Scientist: This site on a DUF7249 family protein from Burkholderia ubonensis mixes greasy and charged side chains across helices and a glycine-containing loop. How does an antibody Fv satisfy both kinds of chemistry?

The target: MTTPTMQTVAYKRGYLHYSTVGDATSIRAQNECGESKEFSSERAAKEWLNRYNGHKNWTHWNVSLYLNNEYNLYQLCLEALKQNRNNPARAARGLIAGGWLPARTPDGAKYSHAAVEAALRDMVEG

The starting VH and VL: VH: EVQLQQSGAELVRPGALVKLSCKASGFTLTDYTIHWVKQRPEQGLEWIGRIIVRLDSIIYDPKFQGKASITADTSSNTAYLQLSSLTSEDTAVYYCARYPSLDPDQDEQYWGQGTSVTVSS VL: DIQMTQSPASLSVSVGETVTITCRASENIDDDLAWYQQKQGKSPQLLVYAASDLADGVPSRFSGSGSGTQYSLKINSLQSEDFGNYYCQHTYNSYPWTFGGGTKLEIK

In silico complex, binder last:
């Protein structure tokens, strides 16, 4: 008859969702792109969130940086999401299929479908 | 009705410069990307580049860098392709095309009728 | 540059037959592939985008398939109005957006 104790803590640009039942604690790390992963140790969860500031890899981090911080790219992303009913996968396809993006960020990261979609998903999710 | 009306055929000398126009009607250029394509009779289609009209942002195929200049005039709703230092290799039909907006399920590509450029010594 | 290798270069078939045209990209293009039909003296017309999505007004006898580096355009029950040239083009986020060499489809 043990009710889980739930706690969410911000860590870097993501979250750690703790669930404690009796002596057992499970941790769900959630990055800013909305991806999550279960861990049995806080250290492993924090290490996962520390990679590329909560992003999947360097490319995802770098694409997110430019899409969120370059005014014209950010506005294009918002318009793409609007035209696609806030569906990140569809909006990423639209941005790429129409030739709306350069091939690479100024730092050399490819604007791949996966990286663009991940950045757009973060813009939709709060 | 959506249309891209291209300028008429050009007969020009080597070394000259030509500016081709692509006038849009039924839509506003600033909401789209405009692409230019070259077609020599036996070499098929070649992508030259594209302009994001509202940003005045242009990407060229490197092989056309320095040869082609893509511009747009939003007040006349017209896109332009300028070709410089013409040679016989520039003899071709040149198309402008409107690619879809930001909705990937929009299949509203529209092509102009093409402009024939003949470079003759 | 991503090279697009299109085959066959020409094909002669009878009305009612099924035709398959292939296009191979030199690297993965994530289904960013378009197919065009061009009739003599006319501008290209989009048939398929995103590898498998039919453009509006294109008859259902046309279909696109493939993934990664290998793509195909299939025409079932070929009609006399289907003759002409066919081109693939990648629209992957790597410029230039190269075309395949083309396929001339002739009706026997």
């Amino acid at each position: 008859m043990t009710t889980p104790t739930m706690q969410t803590v911000a860590y870097k640009r993501g979250y750690l969702h703790y669930s404690t039942v009796g002596d057992a604690t499970s941790i769900r790390a959630q990055n800013e792109c909305g991806e999550s992963k279960e861990f049995s140790s806080e250290r492993a969860a924090k290490e996962w969130l520390n990679r590329y500031n909560g992003h999947k890899n360097w490319t995802h981090w770098n694409v997110s940086l430019y899409l969120n911080n370059e005014y014209n790219l950010y506005q294009l992303c918002l318009e793409a999401l609007k035209q696609n009913r806030n569906n990140p996968a569809r909006a990423a396809r639209g941005l790429i299929a129409g030739g709306w993006l350069p091939a690479r960020t100024p730092d050399g990261a490819k604007y791949s479908h996966a990286a663009v979609e991940a950045a757009l998903r973060d813009m939709v999710e709060g | 009705e959506v249309q891209l009306q291209q300028s008429g055929a050009e007969l020009v000398r080597p070394g000259a410069l030509v500016k081709l126009s692509c006038k849009a009607s039924g839509f506003t250029l600033t909401d789209y990307t405009i692409h230019w394509v070259k077609q020599r009779p036996e070499q098929g289609l070649e992508w030259i580049g594209r302009i994001i009209v509202r940003l005045d942002s242009i990407i060229y195929d490197p092989k056309f860098q320095g040869k082609a200049s893509i511009t747009a005039d939003t007040s006349s709703n017209t896109a332009y392709l300028q070709l410089s230092s013409l040679t016989s290799e520039d003899t071709a039909v040149y198309y402008c095309a409107r690619y879809p907006s930001l909705d990937p399920d929009q299949d509203e590509q529209y092509w102009g009728q093409g402009t024939s450029v003949t470079v003759s010594s | 540059d991503i090279q697009m290798t299109q085959s066959p270069a020409s094909l002669s078939v009878s009305v009612g037959e099924t035709v398959t045209i292939t296009c191979r990209a030199s690297e993965n293009i994530d289904d960013d592939l378009a197919w065009y039909q061009q009739k003599q003296g006319k501008s290209p017309q989009l048939l398929v985008y995103a590898a498998s999505d039919l453009a509006d007004g294109v008859p259902s006898r046309f279909s696109g398939s493939g993934s990664g580096t290998q793509y195909s355009l299939k025409i079932n029950s070929l009609q006399s109005e289907d003759f002409g040239n066919y081109y693939c083009q990648h629209t992957y986020n790597s410029y230039p957006w190269t075309f395949g060499g083309g396929t001339k489809l002739e009706i026997k």

Colleague: At the start, VH Thr33, Ile52 and Leu102 gather around target Trp100, VH aspartates pair with target Arg90, and VL Asn93 and Tyr95 hydrogen-bond to the target's backbone. All structures and binding outcomes here are computed, not measured. Numbering runs sequentially along each chain, and residues without VH or VL are the target's.

Scientist: Do VH Thr33 to Tyr and VH Ser101 to Thr weaken the interaction?

Colleague: Yes, the predicted loss is large. VH Thr33 hydrogen-bonds to the Gly98 backbone and rests against Trp100, which VH Ser101 only grazes. The variant has no reliable placement, so crowding by the larger side chains is just a guess.

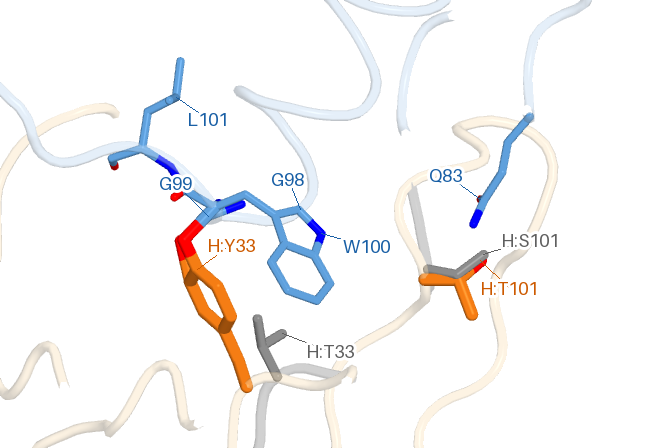
VH Thr33 to Tyr and VH Ser101 to Thr near Gly98 and Trp100, with old side chains gray, new ones orange and target residues blue. In every panel, a dashed line is a polar contact in that particular model; only those that persist from model to model count as bonds in the text.

Scientist: Where does VH Ser57 to Asp with VL Asn93 to Ser land?

Colleague: Plainly above the start in the prediction, so it becomes the running best. VL Ser93 gives up the Pro102 backbone hydrogen bond, keeps the one to Tyr111, and nestles against Tyr111 as well as Ile96. Elsewhere, VH Arg54 gains a salt bridge to Glu79. VH position 57 makes no lasting contact either way, which suggests the serine matters more, though neither edit is isolated.

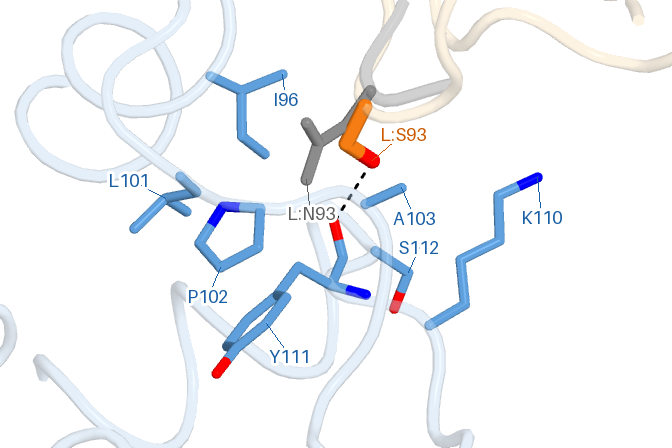
VL Asn93 to Ser beside Ile96, Pro102 and Tyr111.

Scientist: Is VH Thr33 to Ser with VH Leu55 to Ile expected to keep, gain or lose binding?

Colleague: It is expected to lose a great deal. The edits look mild, but serine lacks the methyl of VH Thr33, beside Trp100, and isoleucine shifts the branch of VH Leu55, which touches Asn72. No dependable complex emerges to show which matters.

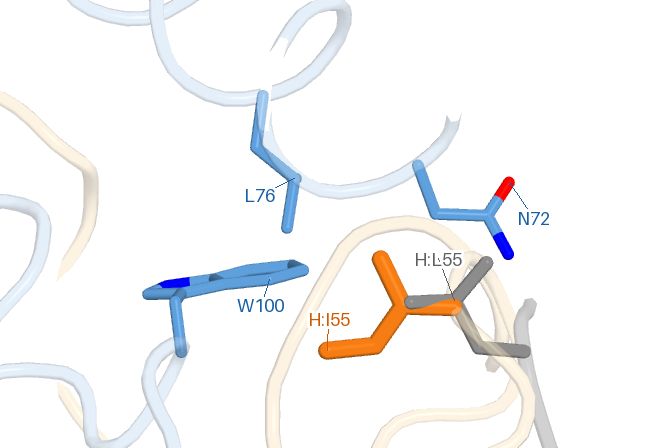
VH Leu55 to Ile, overlaid on the earlier pose, near Asn72, Leu76 and Trp100.

Scientist: Predict the consequence of VH Ile52 to Glu with VH Ser101 to Thr.

Colleague: Probably much weaker engagement. VH Glu52 still lies against Trp100, and VH Thr101 hardly reaches the target. Putting a carboxylate against an indole may cost water with no compensating charge. However, VH Thr101 also appears in the first round's loss, so either edit could be responsible.

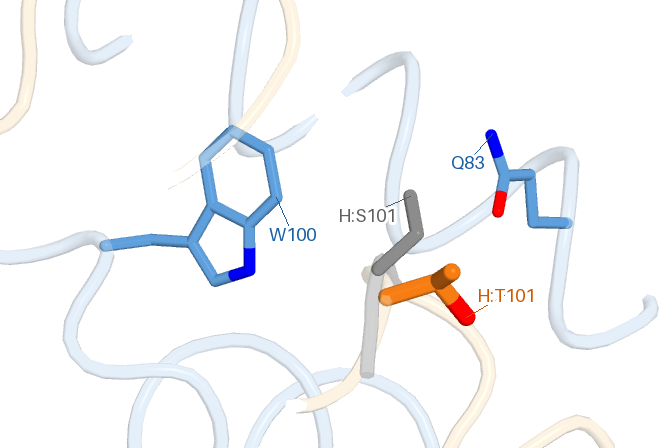
VH Ser101 to Thr near Gln83 and Trp100.

Scientist: Do VH Leu55 to Ile and VH Leu102 to Asn weaken or strengthen the association?

Colleague: They are predicted to weaken it severely, leaving no trustworthy pose. VH Leu102 sits among Glu79, Ala80, Leu95 and Trp100, a largely nonpolar hollow that a small amide would probably fill poorly. But VH Ile55 is also in an earlier variant that cannot be placed, so blame stays uncertain.

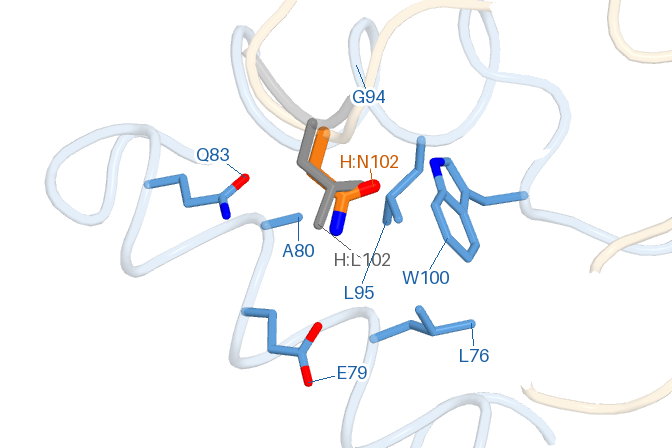
VH Leu102 to Asn among Glu79, Ala80, Leu95 and Trp100.

Scientist: Do VH Thr33 to Pro and VL Ser93 to Arg weaken the interaction?

Colleague: Yes, plainly, in the model. VH Pro33 still touches Trp100 but has no hydroxyl for the Gly98 backbone. VL Arg93 abandons Ile96 and Tyr111 and brings positive charge close to Lys110, whose salt bridge with VL Glu27 disappears. Both lost hydrogen bonds and repulsion could contribute.

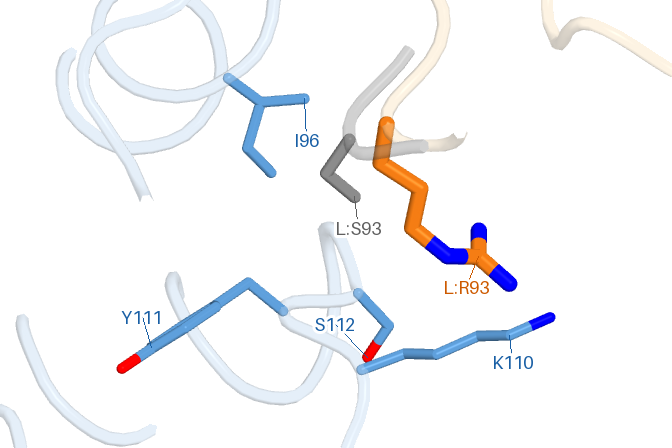
VL Ser93 to Arg near Ile96, Lys110 and Tyr111.

Scientist: Where does VH Tyr32 to Phe with VL Tyr95 to Glu land?

Colleague: Far below the running best, as computed. VH position 32 only brushes Trp100 with either ring. VL Glu95 gains a salt bridge to Lys110 but loses tyrosine's hydrogen bond to the Leu101 backbone and its contact with Ala103. An exposed ion pair may be a poor substitute for that fit.

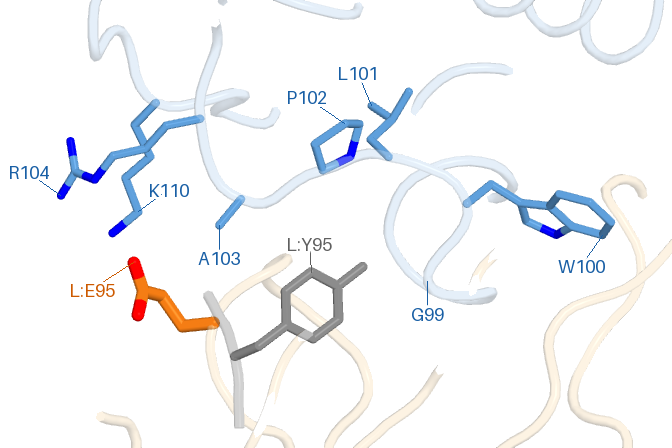
VL Tyr95 to Glu near Leu101, Ala103 and Lys110.

Scientist: What should happen to binding with VH Arg54 to Gly, VL Glu27 to Leu and VL Asp32 to Gly?

Colleague: A large loss is predicted. The original side chains form salt bridges with Glu79, Lys110 and Arg93, respectively, and VL Asp32 also hydrogen-bonds to His113. The replacements can do none of this, but without a credible pose their effects cannot be separated.

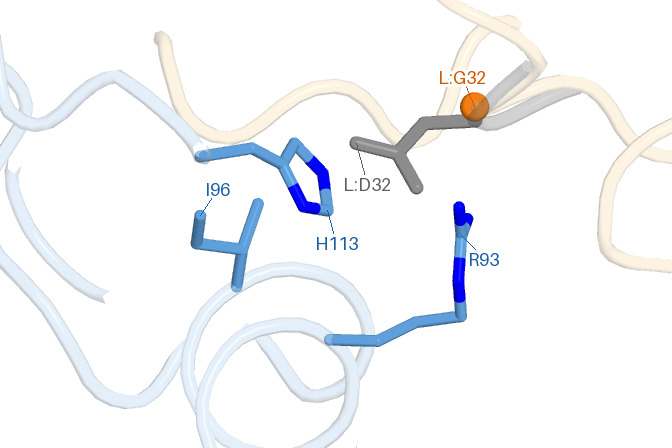
VL Asp32 to Gly, overlaid on the earlier pose, near Arg93, Ile96 and His113.

Scientist: Predict engagement for VH Ile52 to Thr, VH Pro104 to Ala and VL Asp32 to Tyr.

Colleague: Probably much stronger, and this becomes the running best. VL Tyr32 gives up the Arg93 salt bridge but spreads across Arg93, Ile96, Ala97 and His113, still hydrogen-bonding to His113. VH Ala104 gains a backbone hydrogen bond to Asn84, plausibly because alanine has the amide hydrogen that proline lacks. VH Thr52 stays against Trp100. The credit belongs to the set.

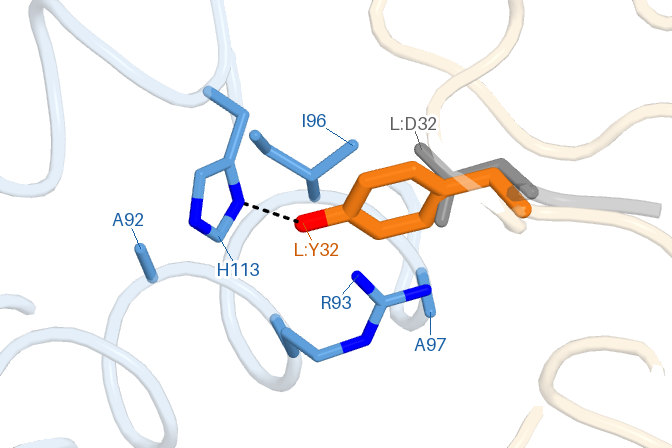
VL Asp32 to Tyr beside Arg93, Ile96, Ala97 and His113.

Scientist: Do VH Ala104 to Pro and VL Tyr95 to Thr weaken or strengthen the association?

Colleague: They weaken it greatly in the prediction. VH Pro104 touches Arg90, Arg93 and Gly94 but forfeits the Asn84 hydrogen bond, and neighboring VH Asp103 loses its backbone bond to Gln83. VL Thr95 holds neither Leu101 nor Ala103, presumably being too short.

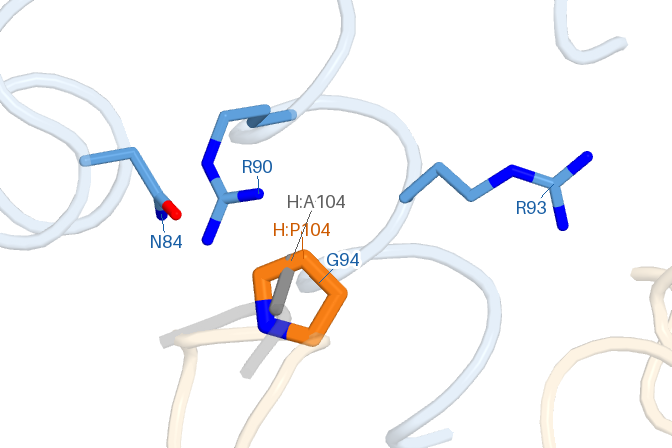
VH Ala104 to Pro near Asn84, Arg90, Arg93 and Gly94.

Scientist: Do VH Leu102 to Arg and VL Tyr32 to Gly weaken the interaction?

Colleague: Yes, the modelled drop is large. VH Arg102 keeps leucine's neighbors and adds a salt bridge to Glu79, while VL Gly32 loses its hold from Arg93 to His113. The missing ring is the visible damage, although partly burying arginine's charge may also cost something.

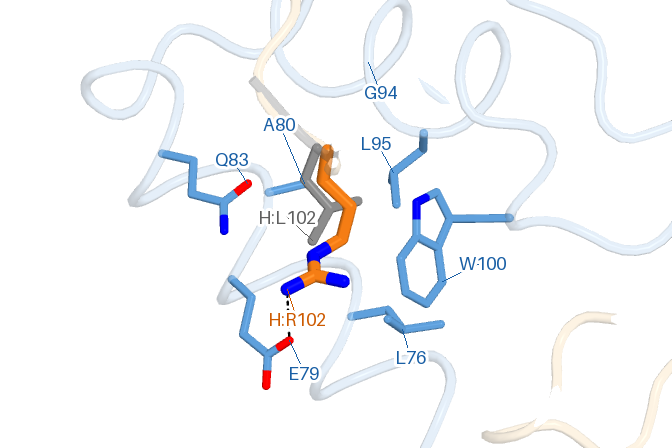
VH Leu102 to Arg among Leu76, Glu79, Leu95 and Trp100.

Scientist: Where does VH Ala104 to Pro with VL Ser93 to Asn land?

Colleague: Plainly below the running best, by prediction. Both edits restore starting residues. VH Pro104 again lacks the Asn84 hydrogen bond, and VL Asn93 holds Tyr111 but slips off Ile96. This suggests that alanine, serine or both contribute even with VL Tyr32 present.

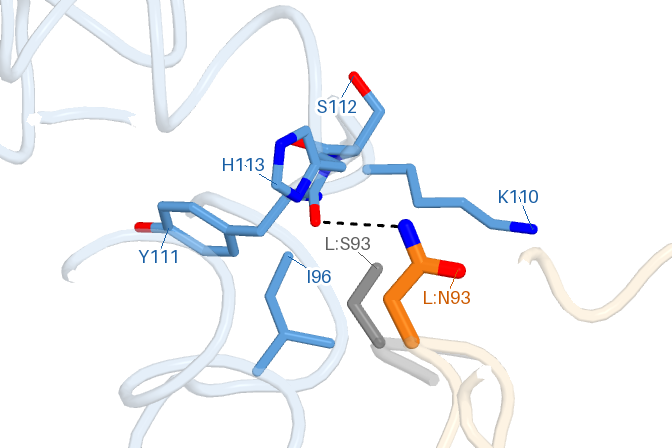
VL Ser93 to Asn near Ile96 and Tyr111.

Scientist: Would VH Gln106 to Asp, VH Glu108 to Lys and VL Asp53 to Asn keep, gain or lose binding?

Colleague: They are likely to keep it, and the running best stands. None of these positions touches the target consistently, before or after. The salt bridge between VL Glu27 and Lys110 disappears, so it seems dispensable.

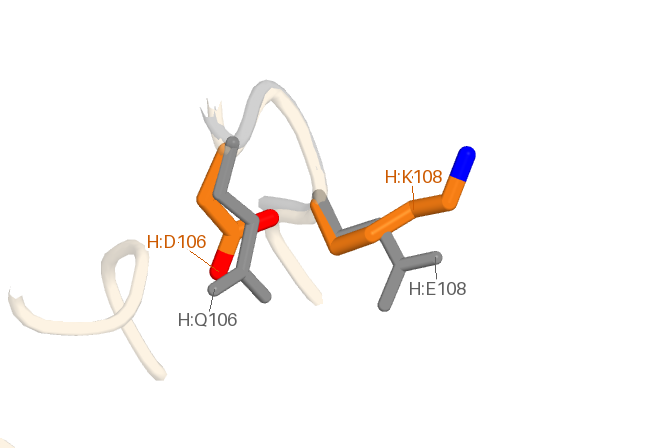
VH Gln106 to Asp and VH Glu108 to Lys, with no target residue close enough to draw.

Scientist: Predict the consequence of VH Leu55 to Asn, VH Asp57 to Trp and VH Asp103 to Thr.

Colleague: Probably no real change in engagement, so they are not carried forward. VH Asn55 keeps Asn72 but releases Leu73, while VH Trp57 reaches both, where aspartate only skims Pro102. VH Thr103 loses the backbone bond to Gln83. The region may be tolerant, or gains and losses may cancel.

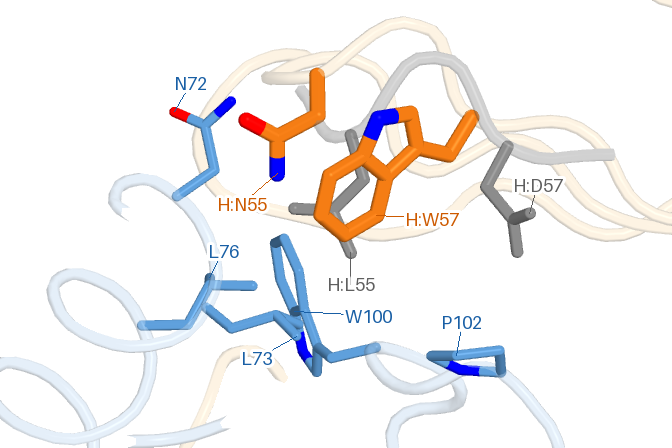
VH Leu55 to Asn and VH Asp57 to Trp near Asn72, Leu73 and Pro102.

Scientist: Do VL Tyr32 to Lys, VL Ser93 to Glu and VL Tyr95 to Ile weaken or strengthen the association?

Colleague: They are predicted to weaken it plainly. VL Lys32 only grazes Ala97, VL Glu93 keeps Ile96 but loses Tyr111, and VL Ile95 leaves Leu101 and Ala103. VH Thr33 also loses its Gly98 hydrogen bond. Neither chain length nor greasiness appears to replace tyrosine's ring and hydroxyl.

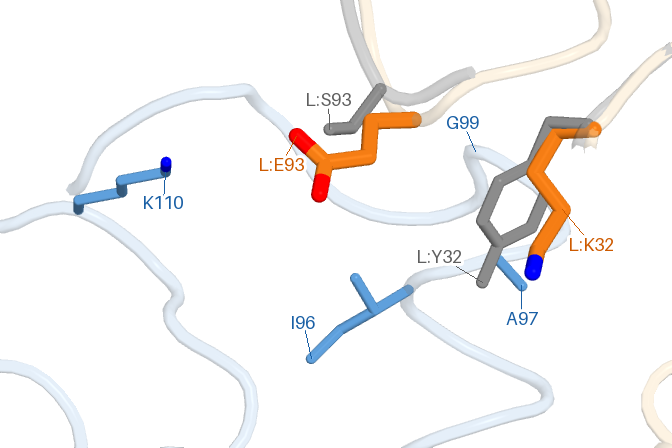
VL Ser93 to Glu and VL Tyr32 to Lys, with the old binder overlaid on the new pose, near Ile96, Ala97 and Lys110.

Scientist: Do VH Asp31 to Leu, VH Leu102 to Tyr and VL Asp30 to Thr weaken the interaction?

Colleague: No, it is predicted to be essentially unaffected, and the running best stands. VH Tyr102 keeps leucine's contacts, reaches Gln83 and hydrogen-bonds to Glu79, so the hollow apparently accepts a ring. VH position 31 remains marginal to Trp100, and VL position 30 bonds to Arg93 through its backbone with either side chain.

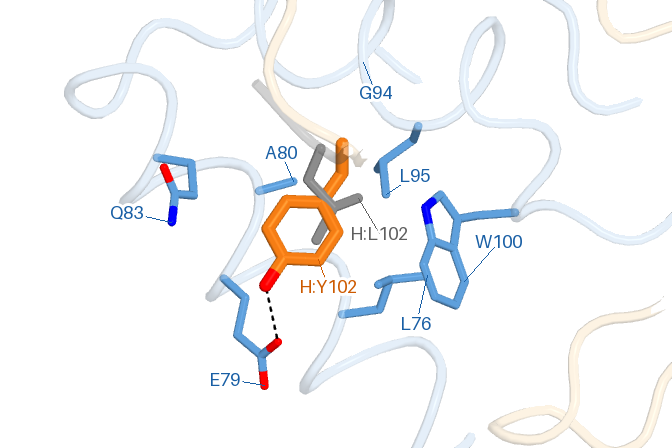
VH Leu102 to Tyr among Glu79, Gln83, Leu95 and Trp100.

Scientist: Which design is best overall?

Colleague: The one from round nine, with a confidently modelled interface and far better predicted binding than the start. It carries VH Ile52 to Thr, VH Ser57 to Asp, VH Pro104 to Ala, VL Asp32 to Tyr and VL Asn93 to Ser.

Its sequences: VH: EVQLQQSGAELVRPGALVKLSCKASGFTLTDYTIHWVKQRPEQGLEWIGRITVRLDDIIYDPKFQGKASITADTSSNTAYLQLSSLTSEDTAVYYCARYPSLDADQDEQYWGQGTSVTVSS VL: DIQMTQSPASLSVSVGETVTITCRASENIDDYLAWYQQKQGKSPQLLVYAASDLADGVPSRFSGSGSGTQYSLKINSLQSEDFGNYYCQHTYSSYPWTFGGGTKLEIK

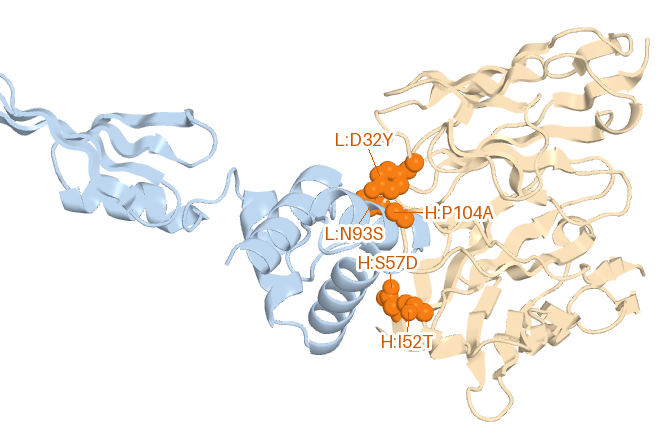
The whole final complex, with the target pale blue, the binder pale orange and side chains that differ from the start as orange spheres.

Scientist: So what does this target want from a binder?

Colleague: The predictions favor close packing combined with hydrogen bonds to its backbone, though grouped edits make each preference an inference. Around Gly98 and Trp100, they favor threonine at VH 33, an uncharged residue such as threonine at VH 52, and leucine or tyrosine at VH 102. Alanine at VH 104 leaves the backbone free to bond to Asn84. In VL, they favor Tyr32 across the Arg93 to His113 patch, small Ser93 against Ile96 and Tyr111, and Tyr95 reaching Leu101.

They disfavor variants that remove either VL tyrosine, replace VH Thr33, restore VH Pro104, or put charge at VH 52 or VL 93. VH Ile55 and VH Thr101 are suspect too. Here, a new salt bridge does not rescue predicted binding when a well-seated aromatic ring is lost.